Designing an antibody Fv against a MarR family transcriptional regulator

The target is a MarR family transcriptional regulator, or possibly one domain of it: MDKKALLFEMIRKRSEKSFSDGGDGFVFASMLSFDVGLNSRIVKRMLDSAVRTGLLEKVDRGIGREHKYRVTQQFTQLIH

The starting antibody Fv: VH: QVQLVQSGAEVKKPGASVKVSCKAFGYDFDFPFMHWVRQAPGQGLEWVGWILDLIDEIRYAQKFQGRVTMTRDTSISTAYMELSRLRSDDTAVYYCARSVNIRKGNLDSWGQGTMVTVSS VL: DIQMTQSPSSVSASVGDRVTIACQASQYSSSPANWYQQRPGKAPQLLIYATSRRESGVPSRFSGSGSGTDFTLTINSLQPEDFATYYCQQNHNGPFTFGGGTKLEIK

The site is mostly helical. It includes target K4 and F8, the stretch from M46 to T53, the loop residues G54 and L55, and the region from T72 to I79. Antibody residues are marked heavy or light, and numbering runs sequentially along each chain.

All structures and binding outcomes here are in silico predictions from a model's assessment of the interface, not measurements. Each mutant is built on and compared with the baseline, the best design so far, and its mutations are kept only if it comes out ahead.

What does heavy L54W/R103T do, given that heavy L54 in CDR-H2 rests against target F8, S49 and A50, while heavy R103 only grazes target Q74? The mutant underperforms in silico, and no reliable bound structure emerges. Tryptophan may be too bulky for the space leucine fills, although the lost arginine could also matter.

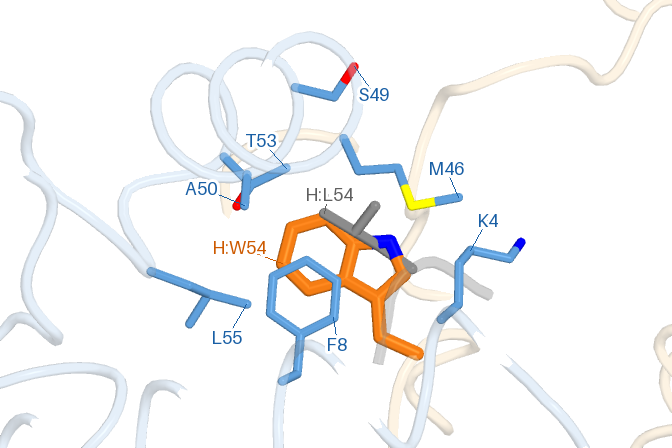
Heavy L54W is shown with the old side chain in gray, the new one in orange, and target residues including F8, S49 and A50 in blue. Each close-up shows one of several predicted models, with close polar atoms joined by dashes; the text follows the consensus of the predictions, so the two can differ.

How does heavy I55V/V100Y fare, when heavy I55 lies against target F8, L55 and F75, and heavy V100 in CDR-H3 brushes target R52 and T53? Predicted affinity falls. The tyrosine packs against target R52 and hydrogen-bonds to it, but the shorter valine no longer reaches target L55. Poorer hydrophobic packing may outweigh the new bond, though neither mutation is tested alone.

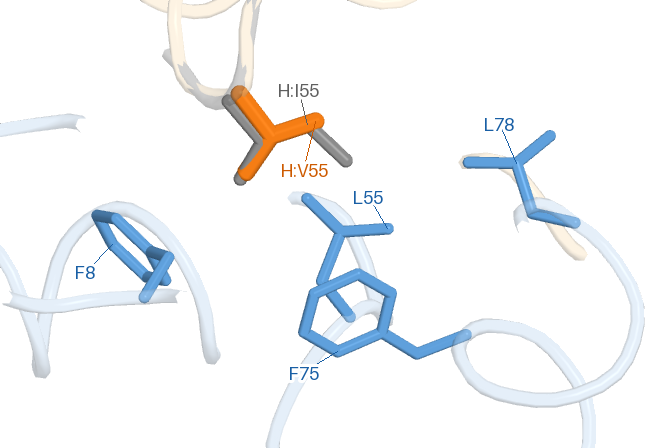
Heavy I55V is shown with target F8, L55, F75 and L78.

What comes of heavy F31K/P32A/L107F with light A33V, four positions without lasting target contact? The mutant comes out far behind in the prediction and cannot be placed on the target with confidence. Lost contacts do not explain this; altered loop shape or the added positive charge might.

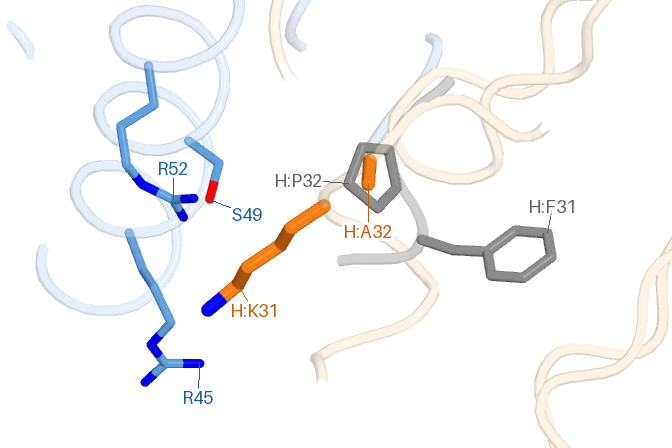
Heavy F31K/P32A is overlaid on the baseline pose beside target R45, S49 and R52.

What is the effect of heavy L54E/N101Y, which replaces the leucine against target F8, S49 and A50 and an asparagine that hydrogen-bonds to the backbone of target R52? Predicted affinity is far lower, and the bound arrangement is uncertain. Burying a carboxylate on a largely nonpolar patch is probably costly, and the tyrosine may add to the damage.

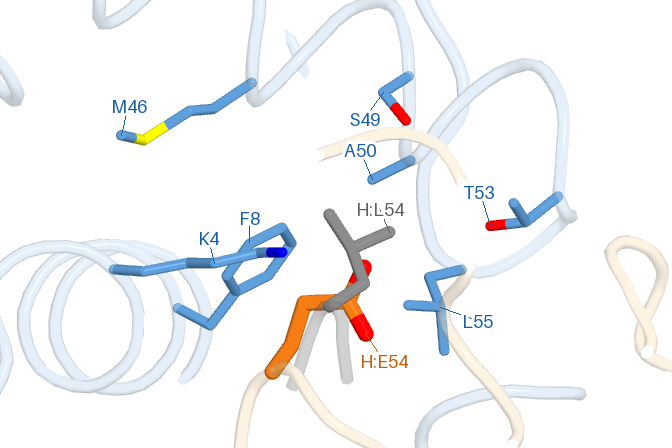
Heavy L54E is shown with target residues including F8, M46, S49 and A50.

Does heavy V100L matter on its own, when the valine makes only glancing contact with target R52 and T53? It is expected to hurt greatly, and it yields no dependable complex. Size alone is a poor explanation, since the mutant with tyrosine here still docks. Valine's branching next to the backbone may support CDR-H3, with tyrosine partly compensating through its bond to target R52.

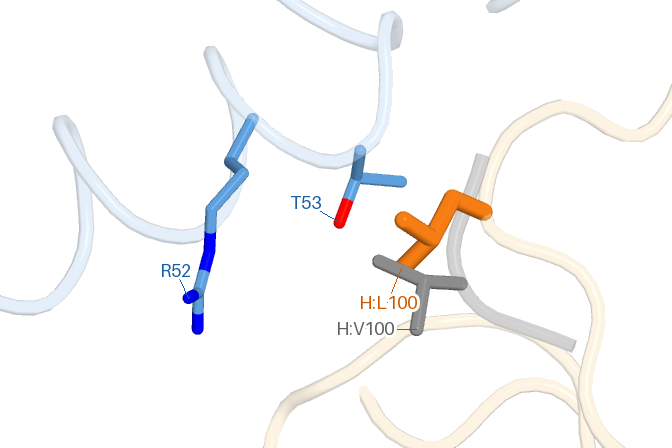
Heavy V100L is shown with target R52 and T53.

What about light N91Q, which lengthens a CDR-L3 side chain that has no consistent contact with the target? It outperforms the baseline in silico and is carried forward. The glutamine makes no consistent contact either, so any benefit at this stage is presumably indirect.

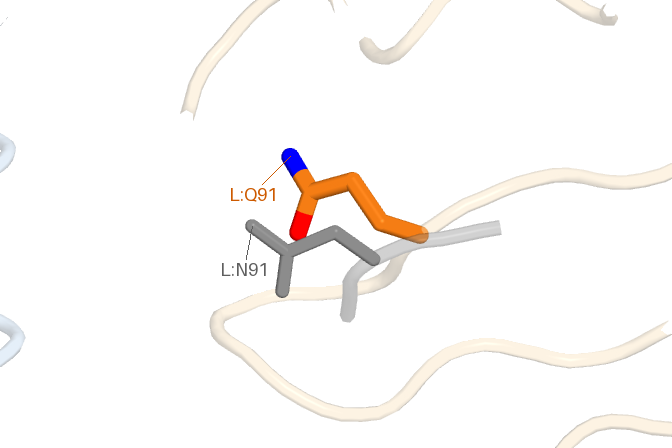
Light N91Q is shown, with no target residue close enough to draw.

How does heavy D30T/N101D compare, given that heavy D30 stays clear of the target and heavy N101 bonds to the backbone of target R52 and leans on T53? Predicted affinity rises, and both mutations join the baseline. The new aspartate only skims target R52, T53 and G54, but heavy F31 now settles against target R52 and T53, and heavy R103 against target G54. Better seating of the neighboring residues may repay the lost hydrogen bond.

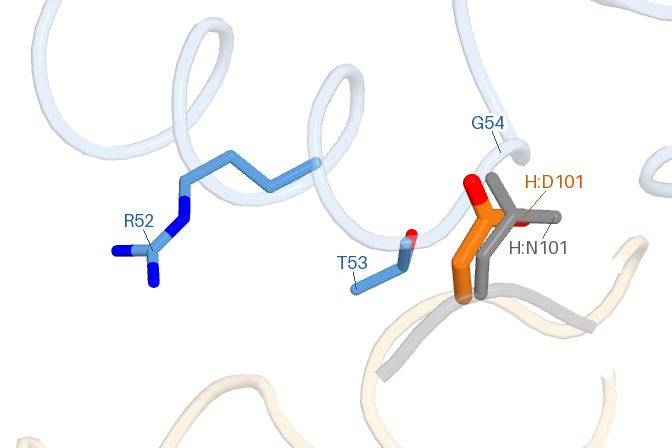
Heavy N101D is shown with target R52, T53 and G54.

What happens with heavy D53W, at an aspartate that holds target K4 by a salt bridge and a backbone hydrogen bond? The mutant comes out behind in the prediction. The tryptophan finds no stable partner and the antibody shifts: heavy L52 and I102 gain contact with target F75, while heavy F31 leaves target S49, R52 and T53. Losing the charge pair, adding bulk, or both may drive the shift.

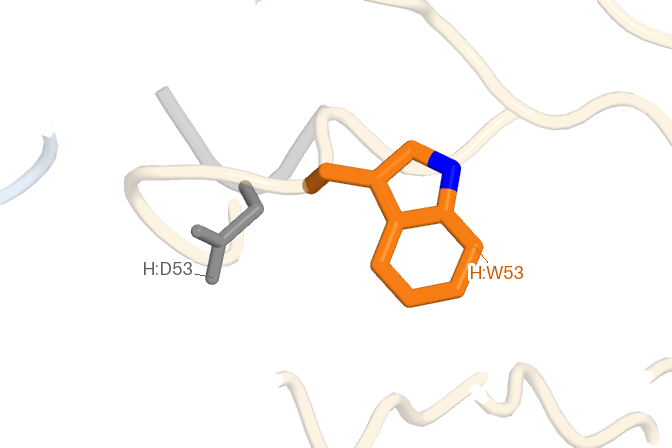
Heavy D53W is shown with the baseline overlaid on the new pose and no target residue close enough to draw.

Heavy F31 covers target S49, R52 and T53, and heavy I102 touches target Q74 and bonds backbone to backbone with target T53. Light N93 and G94 graze target Q77 and L78, respectively. What follows from heavy F31I/I102L with light N93G/G94P? Predicted affinity falls steeply, with no trustworthy pose. Glycine and proline could reshape CDR-L3, but the heavy mutations alter direct contacts and may be just as responsible.

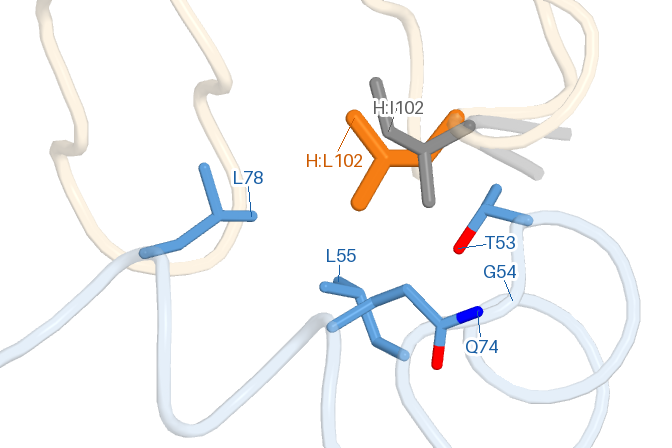
Heavy I102L is shown with target T53, G54, L55, Q74 and L78.

Besides heavy F31 on target S49, R52 and T53, the baseline has heavy F33 on target L78, heavy D101 skimming target R52 to G54, and heavy R103 on target G54 and Q74. Where does heavy F31W/F33I/D101E/R103Y land? It underperforms in silico. All four new residues touch the target, but heavy I33 meets target T53 instead of L78, heavy Y103 misses target G54, and heavy I102 loses target Q74. The new packing apparently does not make up for the old.

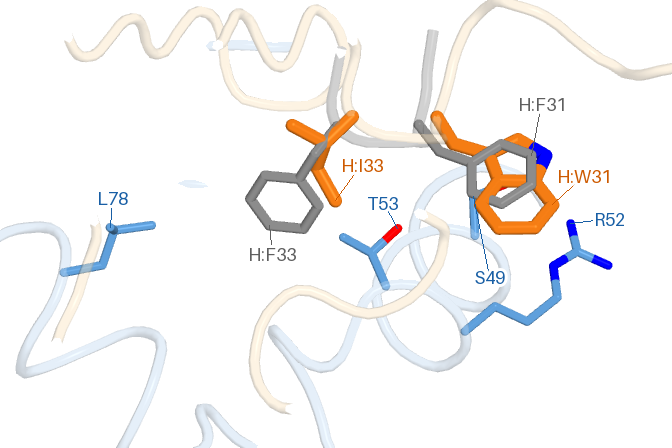
Heavy F31W/F33I is shown with target S49, R52, T53 and L78.

What does light G94D do at a glycine that just reaches target L78? Predicted affinity is lower. The aspartate makes no lasting contact, while heavy I102 gains target L78 and heavy F31 loses target R52. A charge may be unwelcome beside the target leucine, or the loop may need glycine's flexibility.

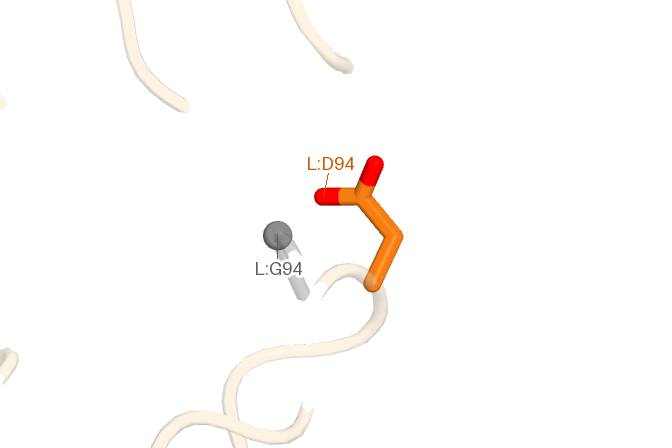
Light G94D is shown with the baseline overlaid on the new pose and no target residue within drawing range.

How does heavy F31D/L107F perform, replacing the CDR-H1 ring on target S49, R52 and T53 and a leucine with no regular target contact? It comes out ahead in the prediction and becomes the baseline. Heavy D31 forms a salt bridge with target R52 and a hydrogen bond with target S49, which suggests that this polar patch suits a carboxylate. Heavy L54 also gains contact with target S49, and light N93 with target Q77. Heavy F107 stays off the target but may contribute indirectly.

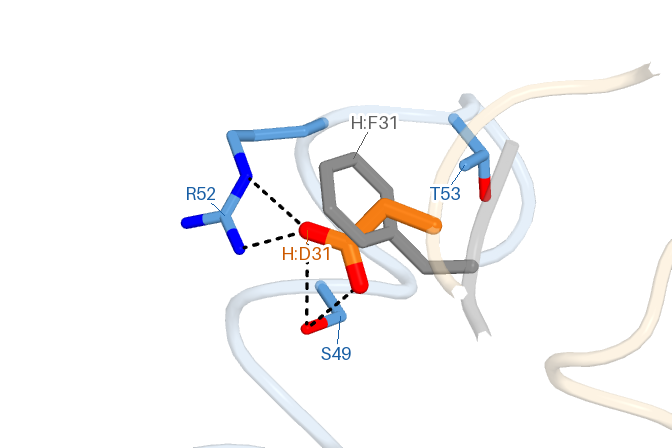
Heavy F31D is shown with target S49, R52 and T53.

What results from heavy D53A/E57M, where the aspartate pairs with target K4 and the glutamate lies against target I79? The combination is expected to hurt. Methionine reaches both target L78 and I79, but alanine gives up the salt bridge and hydrogen bond to target K4. Heavy F33 also loses target L78, and light N93 loses target Q77. As with heavy D53W, removing the aspartate is a plausible cause.

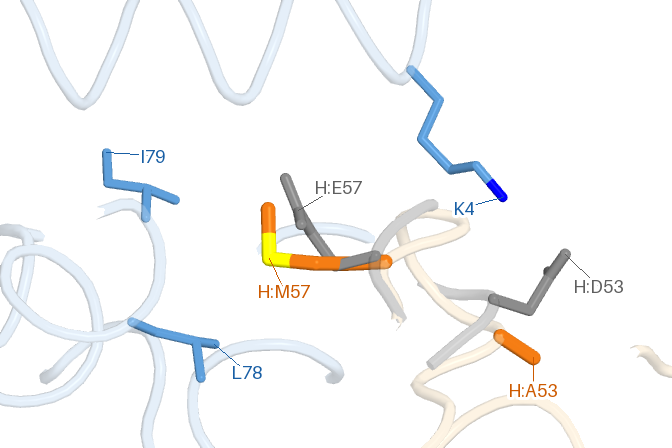
Heavy D53A/E57M is shown with target K4, L78 and I79.

How does heavy P32A/F33Y/E57M/K104I turn out, when heavy F33 touches target L78, heavy E57 touches target I79, and the other two have no firm contact? Predicted affinity is higher, and all four mutations are kept. Heavy Y33 rests on target T53 and hydrogen-bonds to its backbone, heavy M57 covers target L78, and light Q91 now bonds to target Q74. Heavy A32 grazes target T53, and heavy I104 stays clear. Together these gains seem to outweigh the losses, which include both bonds from heavy D53 to target K4.

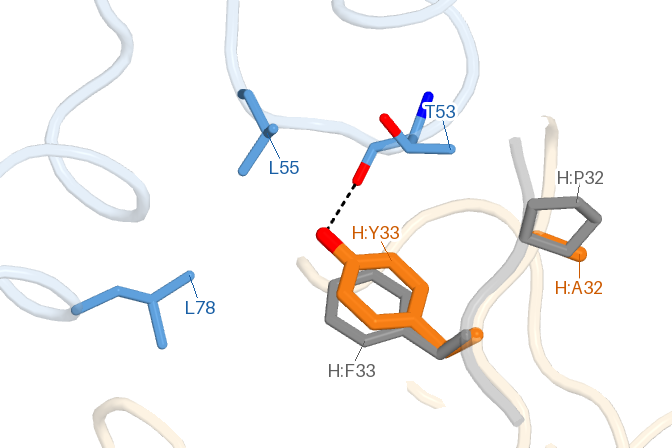
Heavy P32A/F33Y is shown with target T53, L55 and L78.

Heavy L54 now makes a backbone hydrogen bond to target K4 as well as touching F8, S49 and A50, and heavy R103 lies along target G54, T72 and Q74. What does heavy L54H/R103P do? It underperforms badly in silico, leaving no credible bound structure. Polar histidine may suit the leucine's patch poorly, and proline may distort CDR-H3 while removing a long contacting side chain.

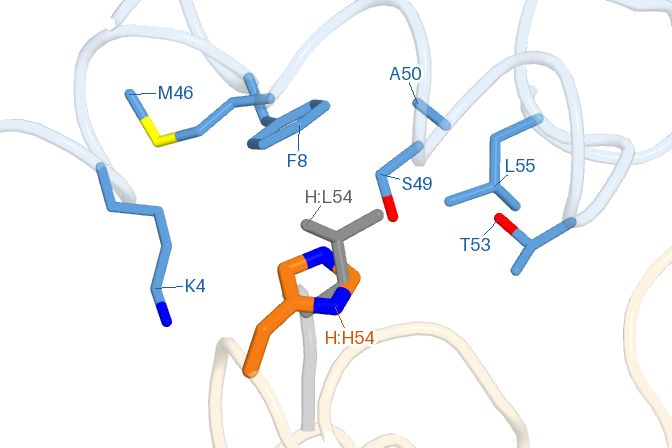
Heavy L54H is overlaid on the baseline pose near target residues including K4, F8, S49 and A50.

And heavy L54S with light Q91L, which replaces that same leucine and the glutamine bonded to target Q74? Predicted affinity falls sharply. Serine keeps the backbone bond to target K4 but none of the packing, light L91 hardly reaches target Q74, and heavy M57 leaves target L78. A new hydrogen bond from light S30 to target Q73 appears too little to offset these losses.

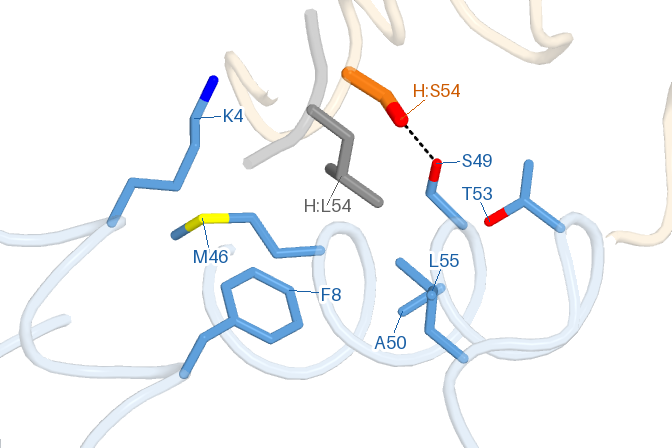
Heavy L54S is shown with target residues including K4, F8, S49 and A50.

What is the effect of heavy M34Q, at a CDR-H1 position with no sustained target contact? Predicted affinity is about the same, so the baseline stands. The glutamine also stays off the target. Heavy D53 regains its backbone bond to target K4 and heavy L54 reaches target M46, without evident benefit.

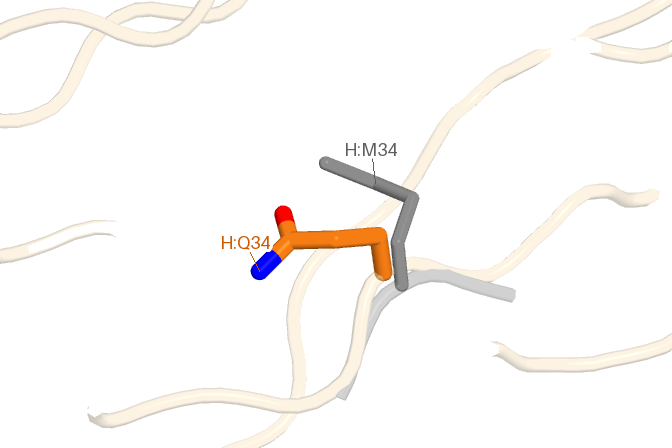
Heavy M34Q is shown, with no target residue near enough to draw.

The best design carries heavy D30T/F31D/P32A/F33Y/E57M/N101D/K104I/L107F and light N91Q. It comes out far ahead of the start in the prediction, with a confidently modelled interface.

Its sequence: VH: QVQLVQSGAEVKKPGASVKVSCKAFGYDFTDAYMHWVRQAPGQGLEWVGWILDLIDMIRYAQKFQGRVTMTRDTSISTAYMELSRLRSDDTAVYYCARSVDIRIGNFDSWGQGTMVTVSS VL: DIQMTQSPSSVSASVGDRVTIACQASQYSSSPANWYQQRPGKAPQLLIYATSRRESGVPSRFSGSGSGTDFTLTINSLQPEDFATYYCQQQHNGPFTFGGGTKLEIK

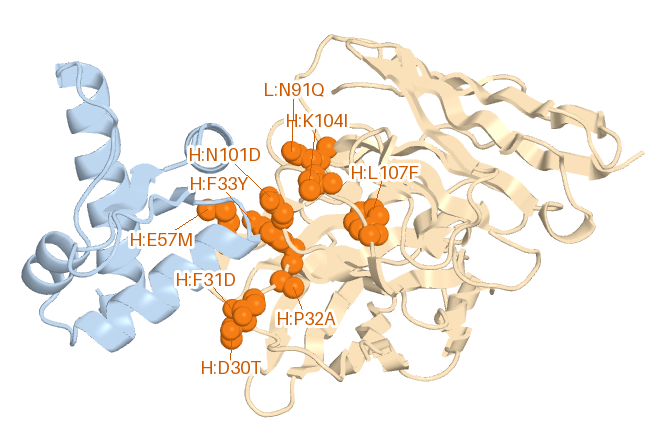
The final complex is shown with the target in pale blue, the antibody in pale orange, and side chains that differ from the start as orange spheres.

Against this target, the predictions favor a hydrophobic CDR-H2. Heavy L54 and I55 supply aliphatic side chains around target F8, while heavy W50 and M57 cover target L78 and heavy R59 bonds to its backbone. Nearby they favor matched polar groups: an acid at heavy 31 for target S49 and R52, tyrosine at heavy 33 for the backbone of target T53, and glutamine at light 91 for target Q74. In CDR-H3, heavy V100, I102 and R103 carry the contacts with target R52 to G54, T72 and Q74. Apart from light N91Q, the retained mutations arrive in groups, so their individual worth is inferred.

The predictions disfavor leucine at heavy 100, tryptophan at heavy 53 and aspartate at light 94, each tested alone. Aspartate remains the safer choice at heavy 53, even though the best design lacks its salt bridge. Bulky aromatic, charged or polar replacements for heavy L54 also look best avoided, since every mutant carrying one falls behind in the prediction, though always alongside a second mutation.